# Fitting a minibinder to a bacterial P-type ATPase

The target was a sequence from a bacterial cation-transporting P-type ATPase, possibly a single domain: MAKIPFDSQYKYMSTLQHIDGDARVLITGAPDVIFAMCREQMSRHGAVPFEAQYWEEEMARFARQGLRMVAAACKPASLDATTLNHEDLQEGLIFLGIAGMMDPPRPEAI

The starting design was a 72-residue minibinder: RKPPYAKKEIEIDGKRYTIIIAMPVDDDDELTVVKAEFDEDDGTLDVKDKKTGKILFRLKLSKELFDLIFKQ

Structure prediction before any mutation:
């Protein structure tokens, strides 16, 4: 499978993925970088315009809870696509969501 | 105020983390995490629609990206 490994210059990684018989480029990275690349967001009824301010506020809400976050987006690909490059991913992505993680509780003597 | 759609505890490098996922889905949808596999090099998390059984979302995390985000 084609992939672009994480690079601190770009602050994202990407892979070519097959999900439910479709091919997509999946992009994962820092939320501010991913938000700037998105044009649409995924909904149950297909892609709709990206609500950037809503997701910035959600990100801030999670950050106030102490969560550290990553964002995910995708771009359609043909089933026979074999290559990925940074130039294809700079804009026009479809936002999929954010994932926030909490550090573990104190690992010792709980 | 919109609640988290999916919550899961995972283990990465012997440490347990809580993951909360927010997605731009309709308000009537219920989501469940059906797969969370994180190993030394990569992590994969799948989120499934309870009603249809389809995978709606897949998150991939390289070790480098995880370290950047969570080891600051």

At the outset, the binder's second strand paired with the target strand running from Ile98 to Met102, beside the target helix bearing Trp55 and Phe62. The binder's fifth strand lay across the target's sheet near Leu26, Thr28 and Ala72, and its helix reached target Phe6, Met13 and Arg68.

All structures and outcomes here were computed, with nothing measured at the bench. A script chose the replacements in the binder, and each candidate was built on the running best and compared with it.

## The paired strand and the helix

The first candidate combined R1M, I20K and R58K, and the calculation had no real preference. Binder position 1 had no lasting contact either way, and position 58 stayed against target Leu26. On the paired strand, Lys20 kept the backbone hydrogen bond to target Gly100 and the contact with Phe62, while adding Leu67 and a hydrogen bond to Gln65. Lysine's long hydrocarbon stem could plausibly stand in for isoleucine. The starting design remained the running best.

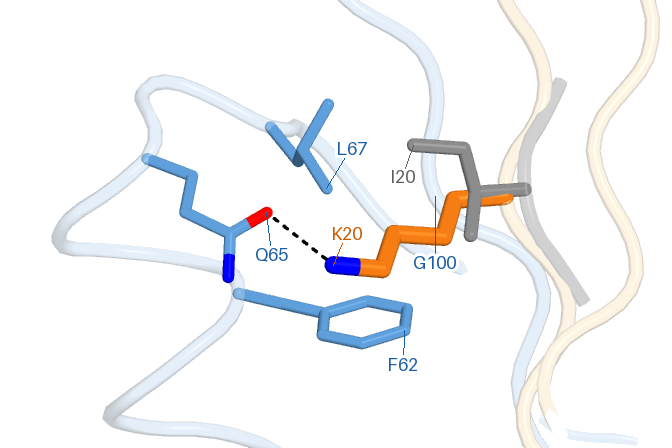
I20K beside target Phe62, Gln65, Leu67 and Gly100, with the old side chain gray, the new one orange and target residues blue. Dashes in these pictures mark polar contacts in a single prediction; the text goes by what most predictions agree on, which may be fewer bonds.

R1G, L68M and I69L came next and were favored by the calculation. Binder Gly1 made no lasting contact, and Met68 rested on target Phe6 as leucine had. Also in the helix, Leu69 kept target Arg68 and added Val70. Moving the branch point farther from the backbone may have suited both the helix and this nonpolar neighbor, though no replacement was tested alone. All three were carried forward.

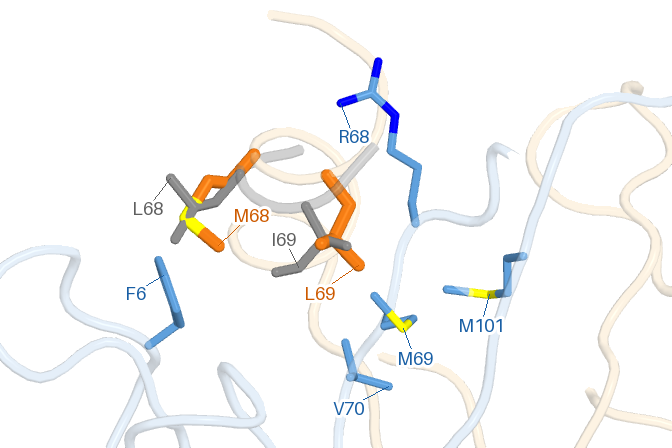
I69L and L68M with target Phe6, Arg68, Met69, Val70 and Met101.

I20T, D26E and F70L together made little difference to the calculation, and were not kept. Binder Thr20 retained target Phe62 and the Gly100 backbone bond but lost Leu67. In a binder loop, Glu26 only grazed target Arg44, where aspartate had made a backbone hydrogen bond. Binder Leu70 traded phenylalanine's contacts with target Arg68, Met101 and Met102 for a backbone bond to Arg68.

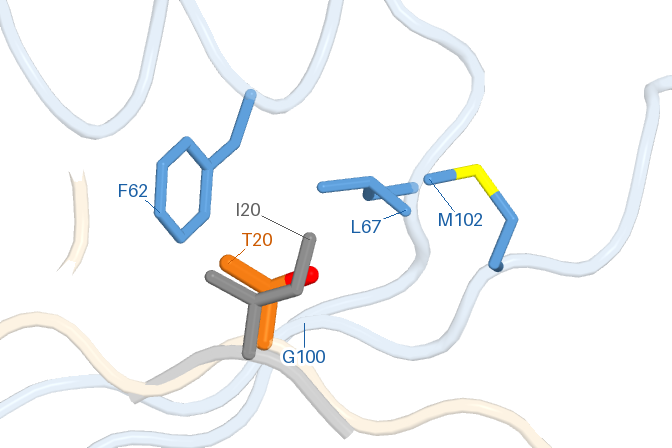
I20T with target Phe62, Leu67, Gly100 and Met102.

## The fifth strand and its surroundings

The calculation favored the next candidate, D49Y, F57R and E64N, which became the running best. Binder Tyr49 gave up a salt bridge to target Arg44, and Asn64 left target Phe6. On the fifth strand, Phe57 had touched target Ala72, Leu96 and Gly97, whereas Arg57 lay against Met42. Meanwhile binder Leu59 reached Ala72, Ala22 met Ile98, and Asp26 took up a salt bridge with Arg44. Other contacts lapsed, so the gain may have reflected a general resettling of the binder.

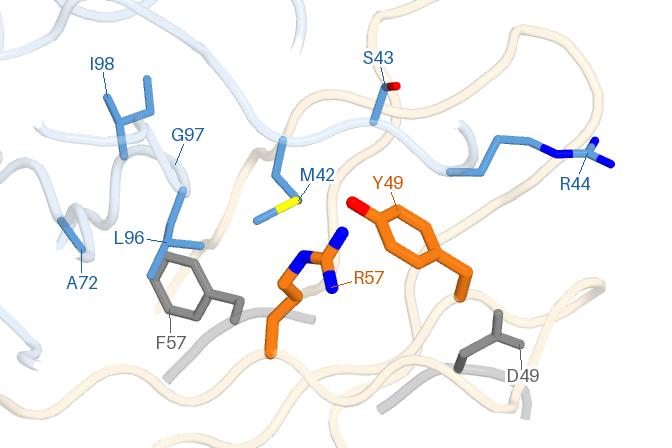
F57R and D49Y with target Met42, Ser43, Arg44, Ala72, Leu96, Gly97 and Ile98.

Y5S, L56K and R58Y were disfavored, leaving the running best unchanged. Binder Tyr5, on the first strand, had hydrogen-bonded to target Glu58 and leaned on Phe62, which the small serine scarcely reached. Binder Arg58 had bonded to target Gln17 and lain along Ile19 and Leu26, while the stiffer tyrosine merely brushed Arg24, Leu26 and Leu96. Position 56 stayed uninvolved. Either loss could have mattered.

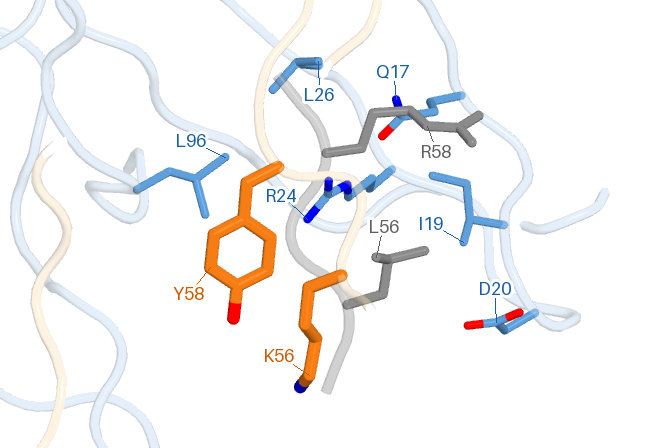
R58Y and L56K with target Gln17, Ile19, Asp20, Arg24, Leu26 and Leu96.

## Around target Arg68 and Met101

The candidate carrying T18F, L59V and D67Q was strongly disfavored by the calculation and set aside. Binder Phe18 preserved the backbone bond to target Met102, and Val59 still touched Ala72. The clearest chemical change was in the helix, where neutral Gln67 could not maintain aspartate's salt bridge to target Arg68. Binder Tyr17 also lost target Pro104, and Phe66 lost Gly100. New salt bridges to target Arg44 evidently did not compensate.

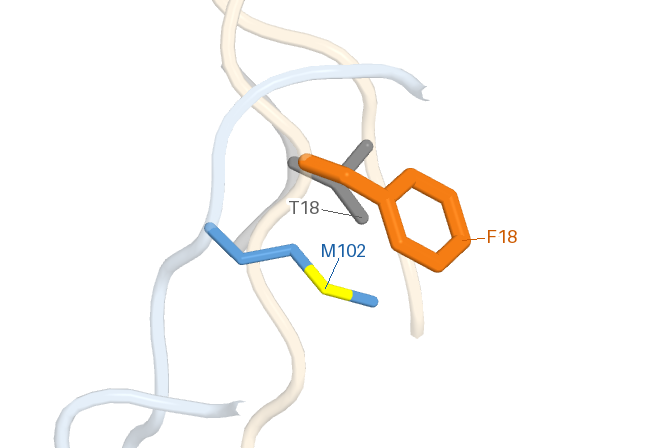
T18F beside target Met102.

The calculation came down heavily against T18R, L65M and F70L as well. Binder Arg18 kept its backbone bond to target Met102 and added side-chain contact. Met65 held target Met13, Thr28 and Val70 but let go of Phe6, while binder Leu70 kept Arg68 and lost Met69. Thinner nonpolar coverage around the helix was a possible cause, and the candidate was dropped.

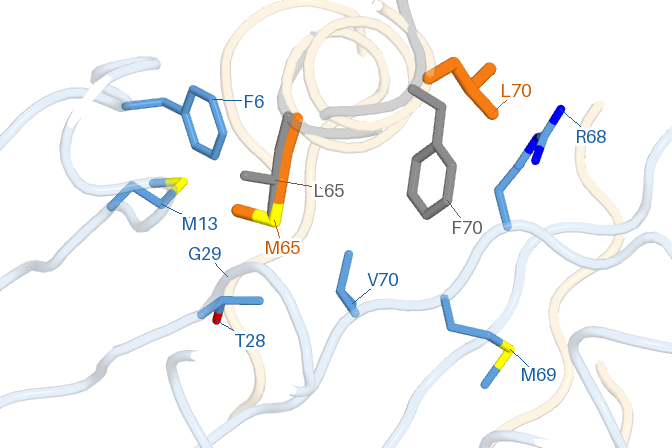
L65M and F70L with target Phe6, Met13, Thr28, Gly29, Arg68, Met69 and Val70.

Pairing I19V with F70L gave a disfavored candidate, also discarded. On the paired strand, binder Val19 still met target Met101, and Leu70 again missed target Met69. Both side chains had shrunk, which might have loosened the fit. Since F70L had appeared in an earlier candidate that held level, it was not invariably harmful.

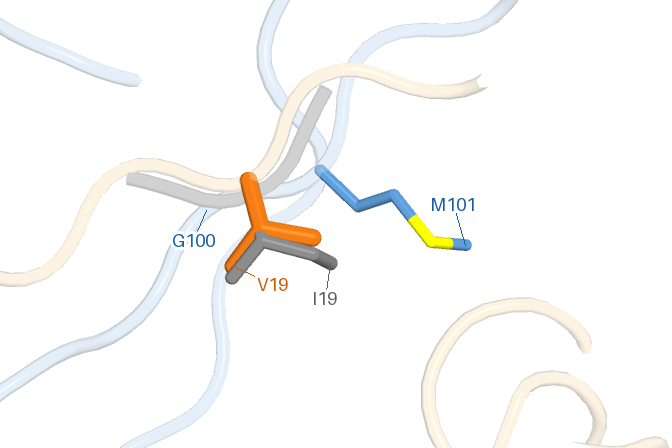
I19V with target Gly100 and Met101.

Y17R with I20V was strongly disfavored and went no further. Binder Tyr17 had covered target Met101, Asp103 and Pro104. Arginine kept Met101 and formed a salt bridge to Asp103, but lost Pro104 and brought positive charge close to target Arg68, whose contact with binder Phe66 also disappeared. Binder Val20 retained isoleucine's partners. Repulsion and the missing ring were therefore the more visible suspects.

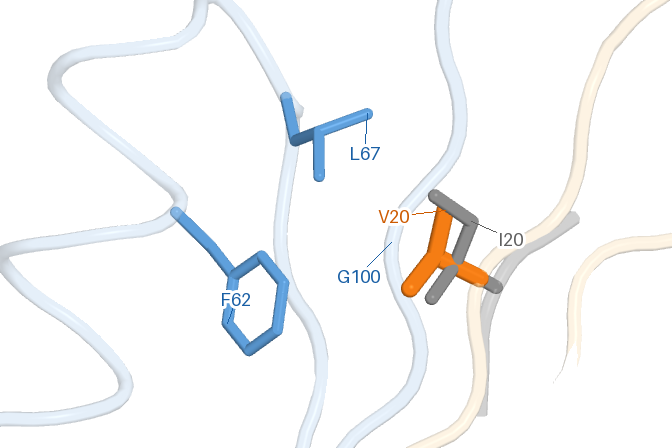
I20V with target Phe62, Leu67 and Gly100.

## The loops and the first strand

D26G and F70L were disfavored by a wide margin, so the running best stood. Binder Asp26 had lain against target Arg44 in a salt bridge. Glycine made no lasting contact and would be expected to make the loop floppier. Binder Leu70 once more lost target Met69. The larger setback than with I19V and F70L suggested a role for the aspartate.

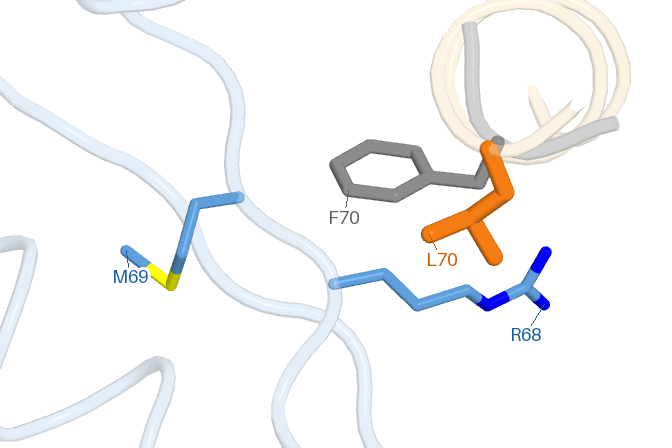
F70L with target Arg68 and Met69.

P3L, Y5E and L61E formed the next candidate, which the calculation strongly disfavored. Previously, binder Pro3 had touched target Glu58, Tyr5 had engaged Glu58 and Phe62, and Leu61 had skimmed Met13 and Thr28. Afterward the binder could not be placed reliably, so no new contacts could be read. Acids near target Glu58 and in place of a nonpolar leucine may have been costly. Nothing was kept.

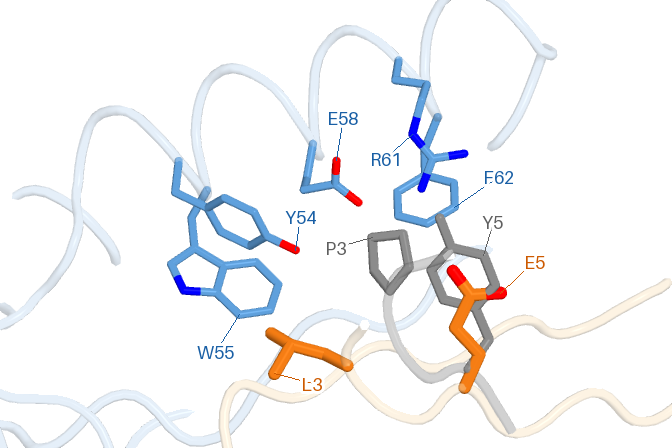
P3L and Y5E with target Tyr54, Trp55, Glu58, Arg61 and Phe62.

## Nonpolar surfaces under the helix and paired strand

The calculation disfavored K15R, L65F and F66Y, and they were left behind. Binder Arg15 touched target Pro104 just as lysine had. In the helix, Phe65 added target Gly29 to leucine's partners. Tyr66 gained target Met69 and a hydrogen bond to the Ala99 backbone, but lost Gly100 and the backbone bond to Arg68. Binder Leu69 came off Gly29, while Arg58 and Leu59 lost target Leu26 and Ala72, suggesting that the extra bulk displaced neighbors.

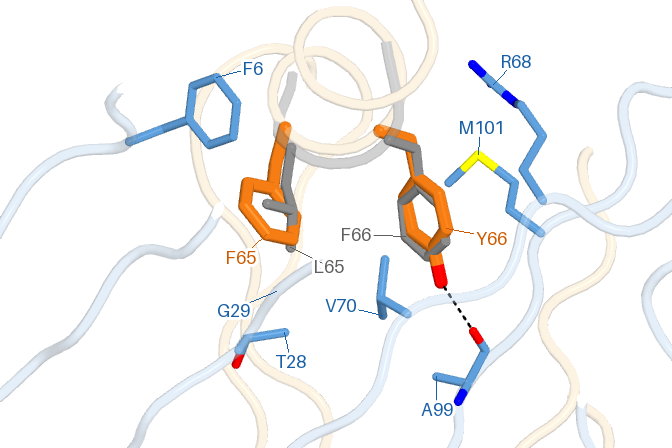
F66Y and L65F with target Phe6, Thr28, Gly29, Arg68, Val70, Ala99 and Met101.

Two adjacent tyrosines, I19Y and I20Y, were heavily disfavored and not retained. Binder Tyr19 still touched target Met101, and Tyr20 kept Leu67 and the Gly100 backbone bond but lost Phe62. Binder Tyr5 also left Phe62, and Ile21 left target Ala99. The rigid rings may have crowded a strand that had accepted flexible lysine and small threonine at position 20.

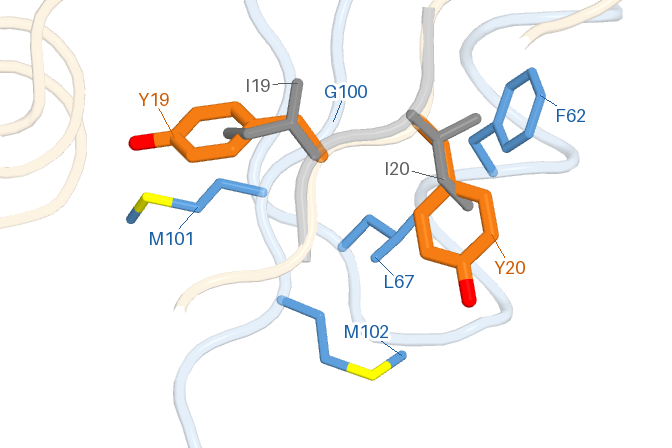
I20Y and I19Y with target Phe62, Leu67, Gly100, Met101 and Met102.

## Along the target helix

P3H and L59V were favored by the calculation, and this candidate became the running best. Binder Pro3 had touched target Glu58. His3 instead hydrogen-bonded to Glu51, made a backbone bond to Tyr54, and settled against Tyr54 and Trp55. Histidine, both polar and aromatic, suits such a mixed surface. Binder Lys2 joined in, forming a salt bridge to Glu51 and engaging Tyr54. With Val59 simply keeping target Ala72, the N-terminus was the likelier source of the gain, although P3H was not isolated.

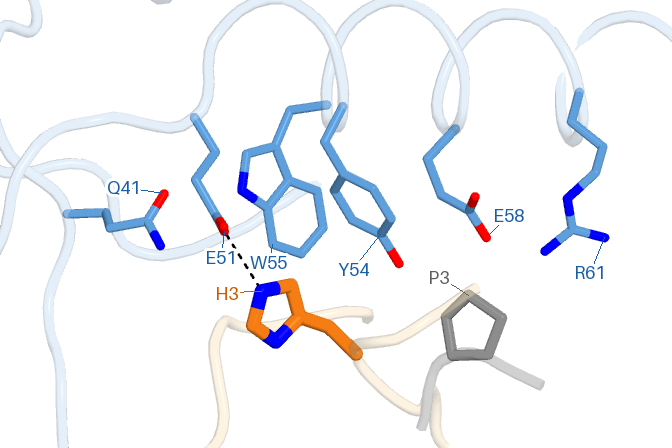
P3H with target Gln41, Glu51, Tyr54, Trp55, Glu58 and Arg61.

Y5E, D29E and D67E yielded a disfavored candidate that was not adopted. Binder Glu5 kept target Phe62 and formed a salt bridge with Arg61, while the loop residue Glu29 formed one with Arg44. Binder Glu67, however, lost target Arg68 despite retaining its charge, hinting that aspartate's length mattered. Binder Arg57 also lost its hydrogen bond to the target's Ser43 backbone.

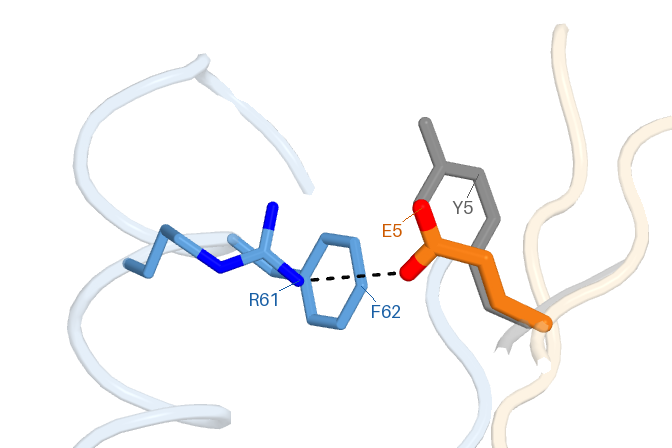
Y5E with target Arg61 and Phe62.

## The paired strand and its neighbors

Y5E, T18R and I20V were strongly disfavored, and the running best held. Binder Glu5 again paired with target Arg61, and Arg18 added contact with Met102. Binder Val20 kept its backbone bond to target Gly100, Phe62 and Leu67 remaining alongside, but no longer nestled against the glycine. The bond from binder Arg57 to target Ser43 vanished again. These modest changes did not fully explain the size of the drop.

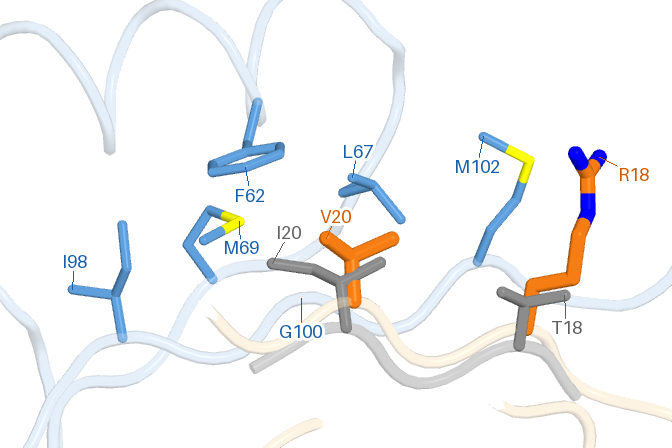
I20V and T18R with target Phe62, Leu67, Met69, Ile98, Gly100 and Met102.

The calculation was essentially indifferent to T18R with L65M, so neither was carried forward. Binder Arg18 maintained the backbone bond to target Met102, and Met65 kept all of leucine's partners, this time including target Phe6. That pointed toward F70L in the earlier failure of this pair, although the running best had changed in between.

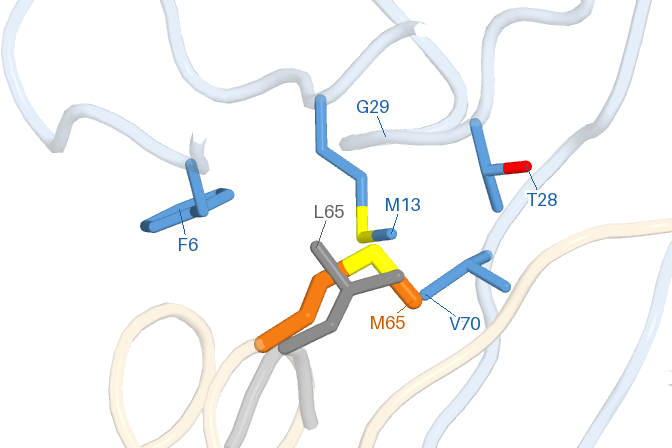
L65M with target Phe6, Met13, Thr28, Gly29 and Val70.

Y5E, T18R and I19V were sharply disfavored and rejected. Binder Glu5 reached target Arg61 but also sat near the like-charged Glu58. Arg18 and Val19 stayed with target Met102 and Met101, while binder Ile21 lost Ala99 and Arg57 lost Ser43. Because T18R had just been tolerated, suspicion fell on the other replacements, especially Y5E, which had been disfavored in every combination.

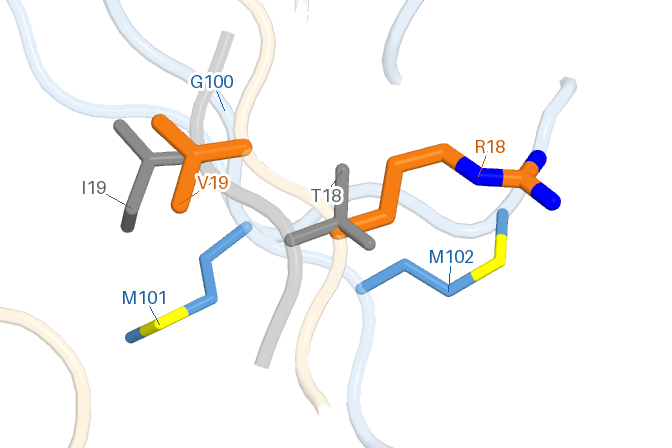
T18R and I19V with target Gly100, Met101 and Met102.

## What this target wants from a binder

The best design overall carried R1G, P3H, D49Y, F57R, L59V, E64N, L68M and I69L. The calculation favored it strongly over the start, and its predicted interface was confident: GKHPYAKKEIEIDGKRYTIIIAMPVDDDDELTVVKAEFDEDDGTLDVKYKKTGKILRRVKLSKNLFDMLFKQ

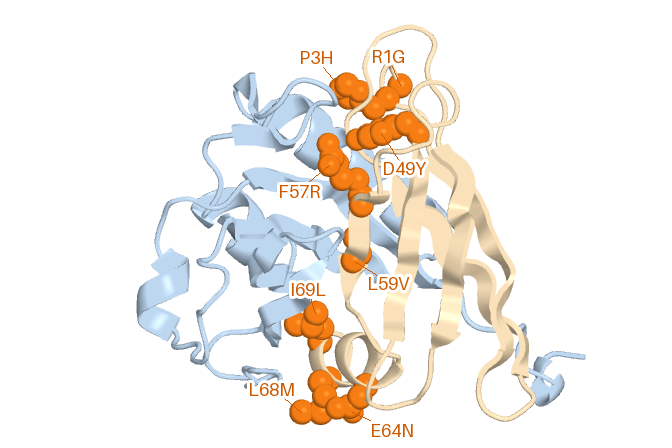
The whole final complex, with the target pale blue, the binder pale orange and side chains that differ from the start shown as orange spheres.

The predictions favored a binder strand paired through positions 18, 20 and 22 with the backbone of target Met102, Gly100 and Ile98. Binder Tyr17 and Ile19 covered target Met101, and Ile20 and Tyr5 met Phe62. Positions 18 and 20 allowed some variation. At the N-terminus, the favored arrangement set binder Lys2 and His3 against target Glu51 and Tyr54, with the histidine also reaching Trp55.

Around the binder's helix, the predictions favored nonpolar side chains: leucine or methionine at 65, with Met68 and Leu69 around target Phe6, and phenylalanines at 66 and 70 beside target Arg68. Binder Asp67 supplied a short acid for that arginine. Across the sheet, binder Val59 met target Ala72, while Arg57 and Arg58 offered long stems with hydrogen-bonding tips, and Asp26 bonded to target Ser43.

The predictions argued against serine or glutamate at binder position 5, arginine at 17, valine at 19 or 20, tyrosines at both, glycine at 26, added bulk at 65 and 66, replacing Asp67 and, usually, shrinking Phe70. These changes came in combinations, so individual blame remained uncertain. Extra salt bridges repeatedly appeared in disfavored candidates and were a poor guide to predicted binding.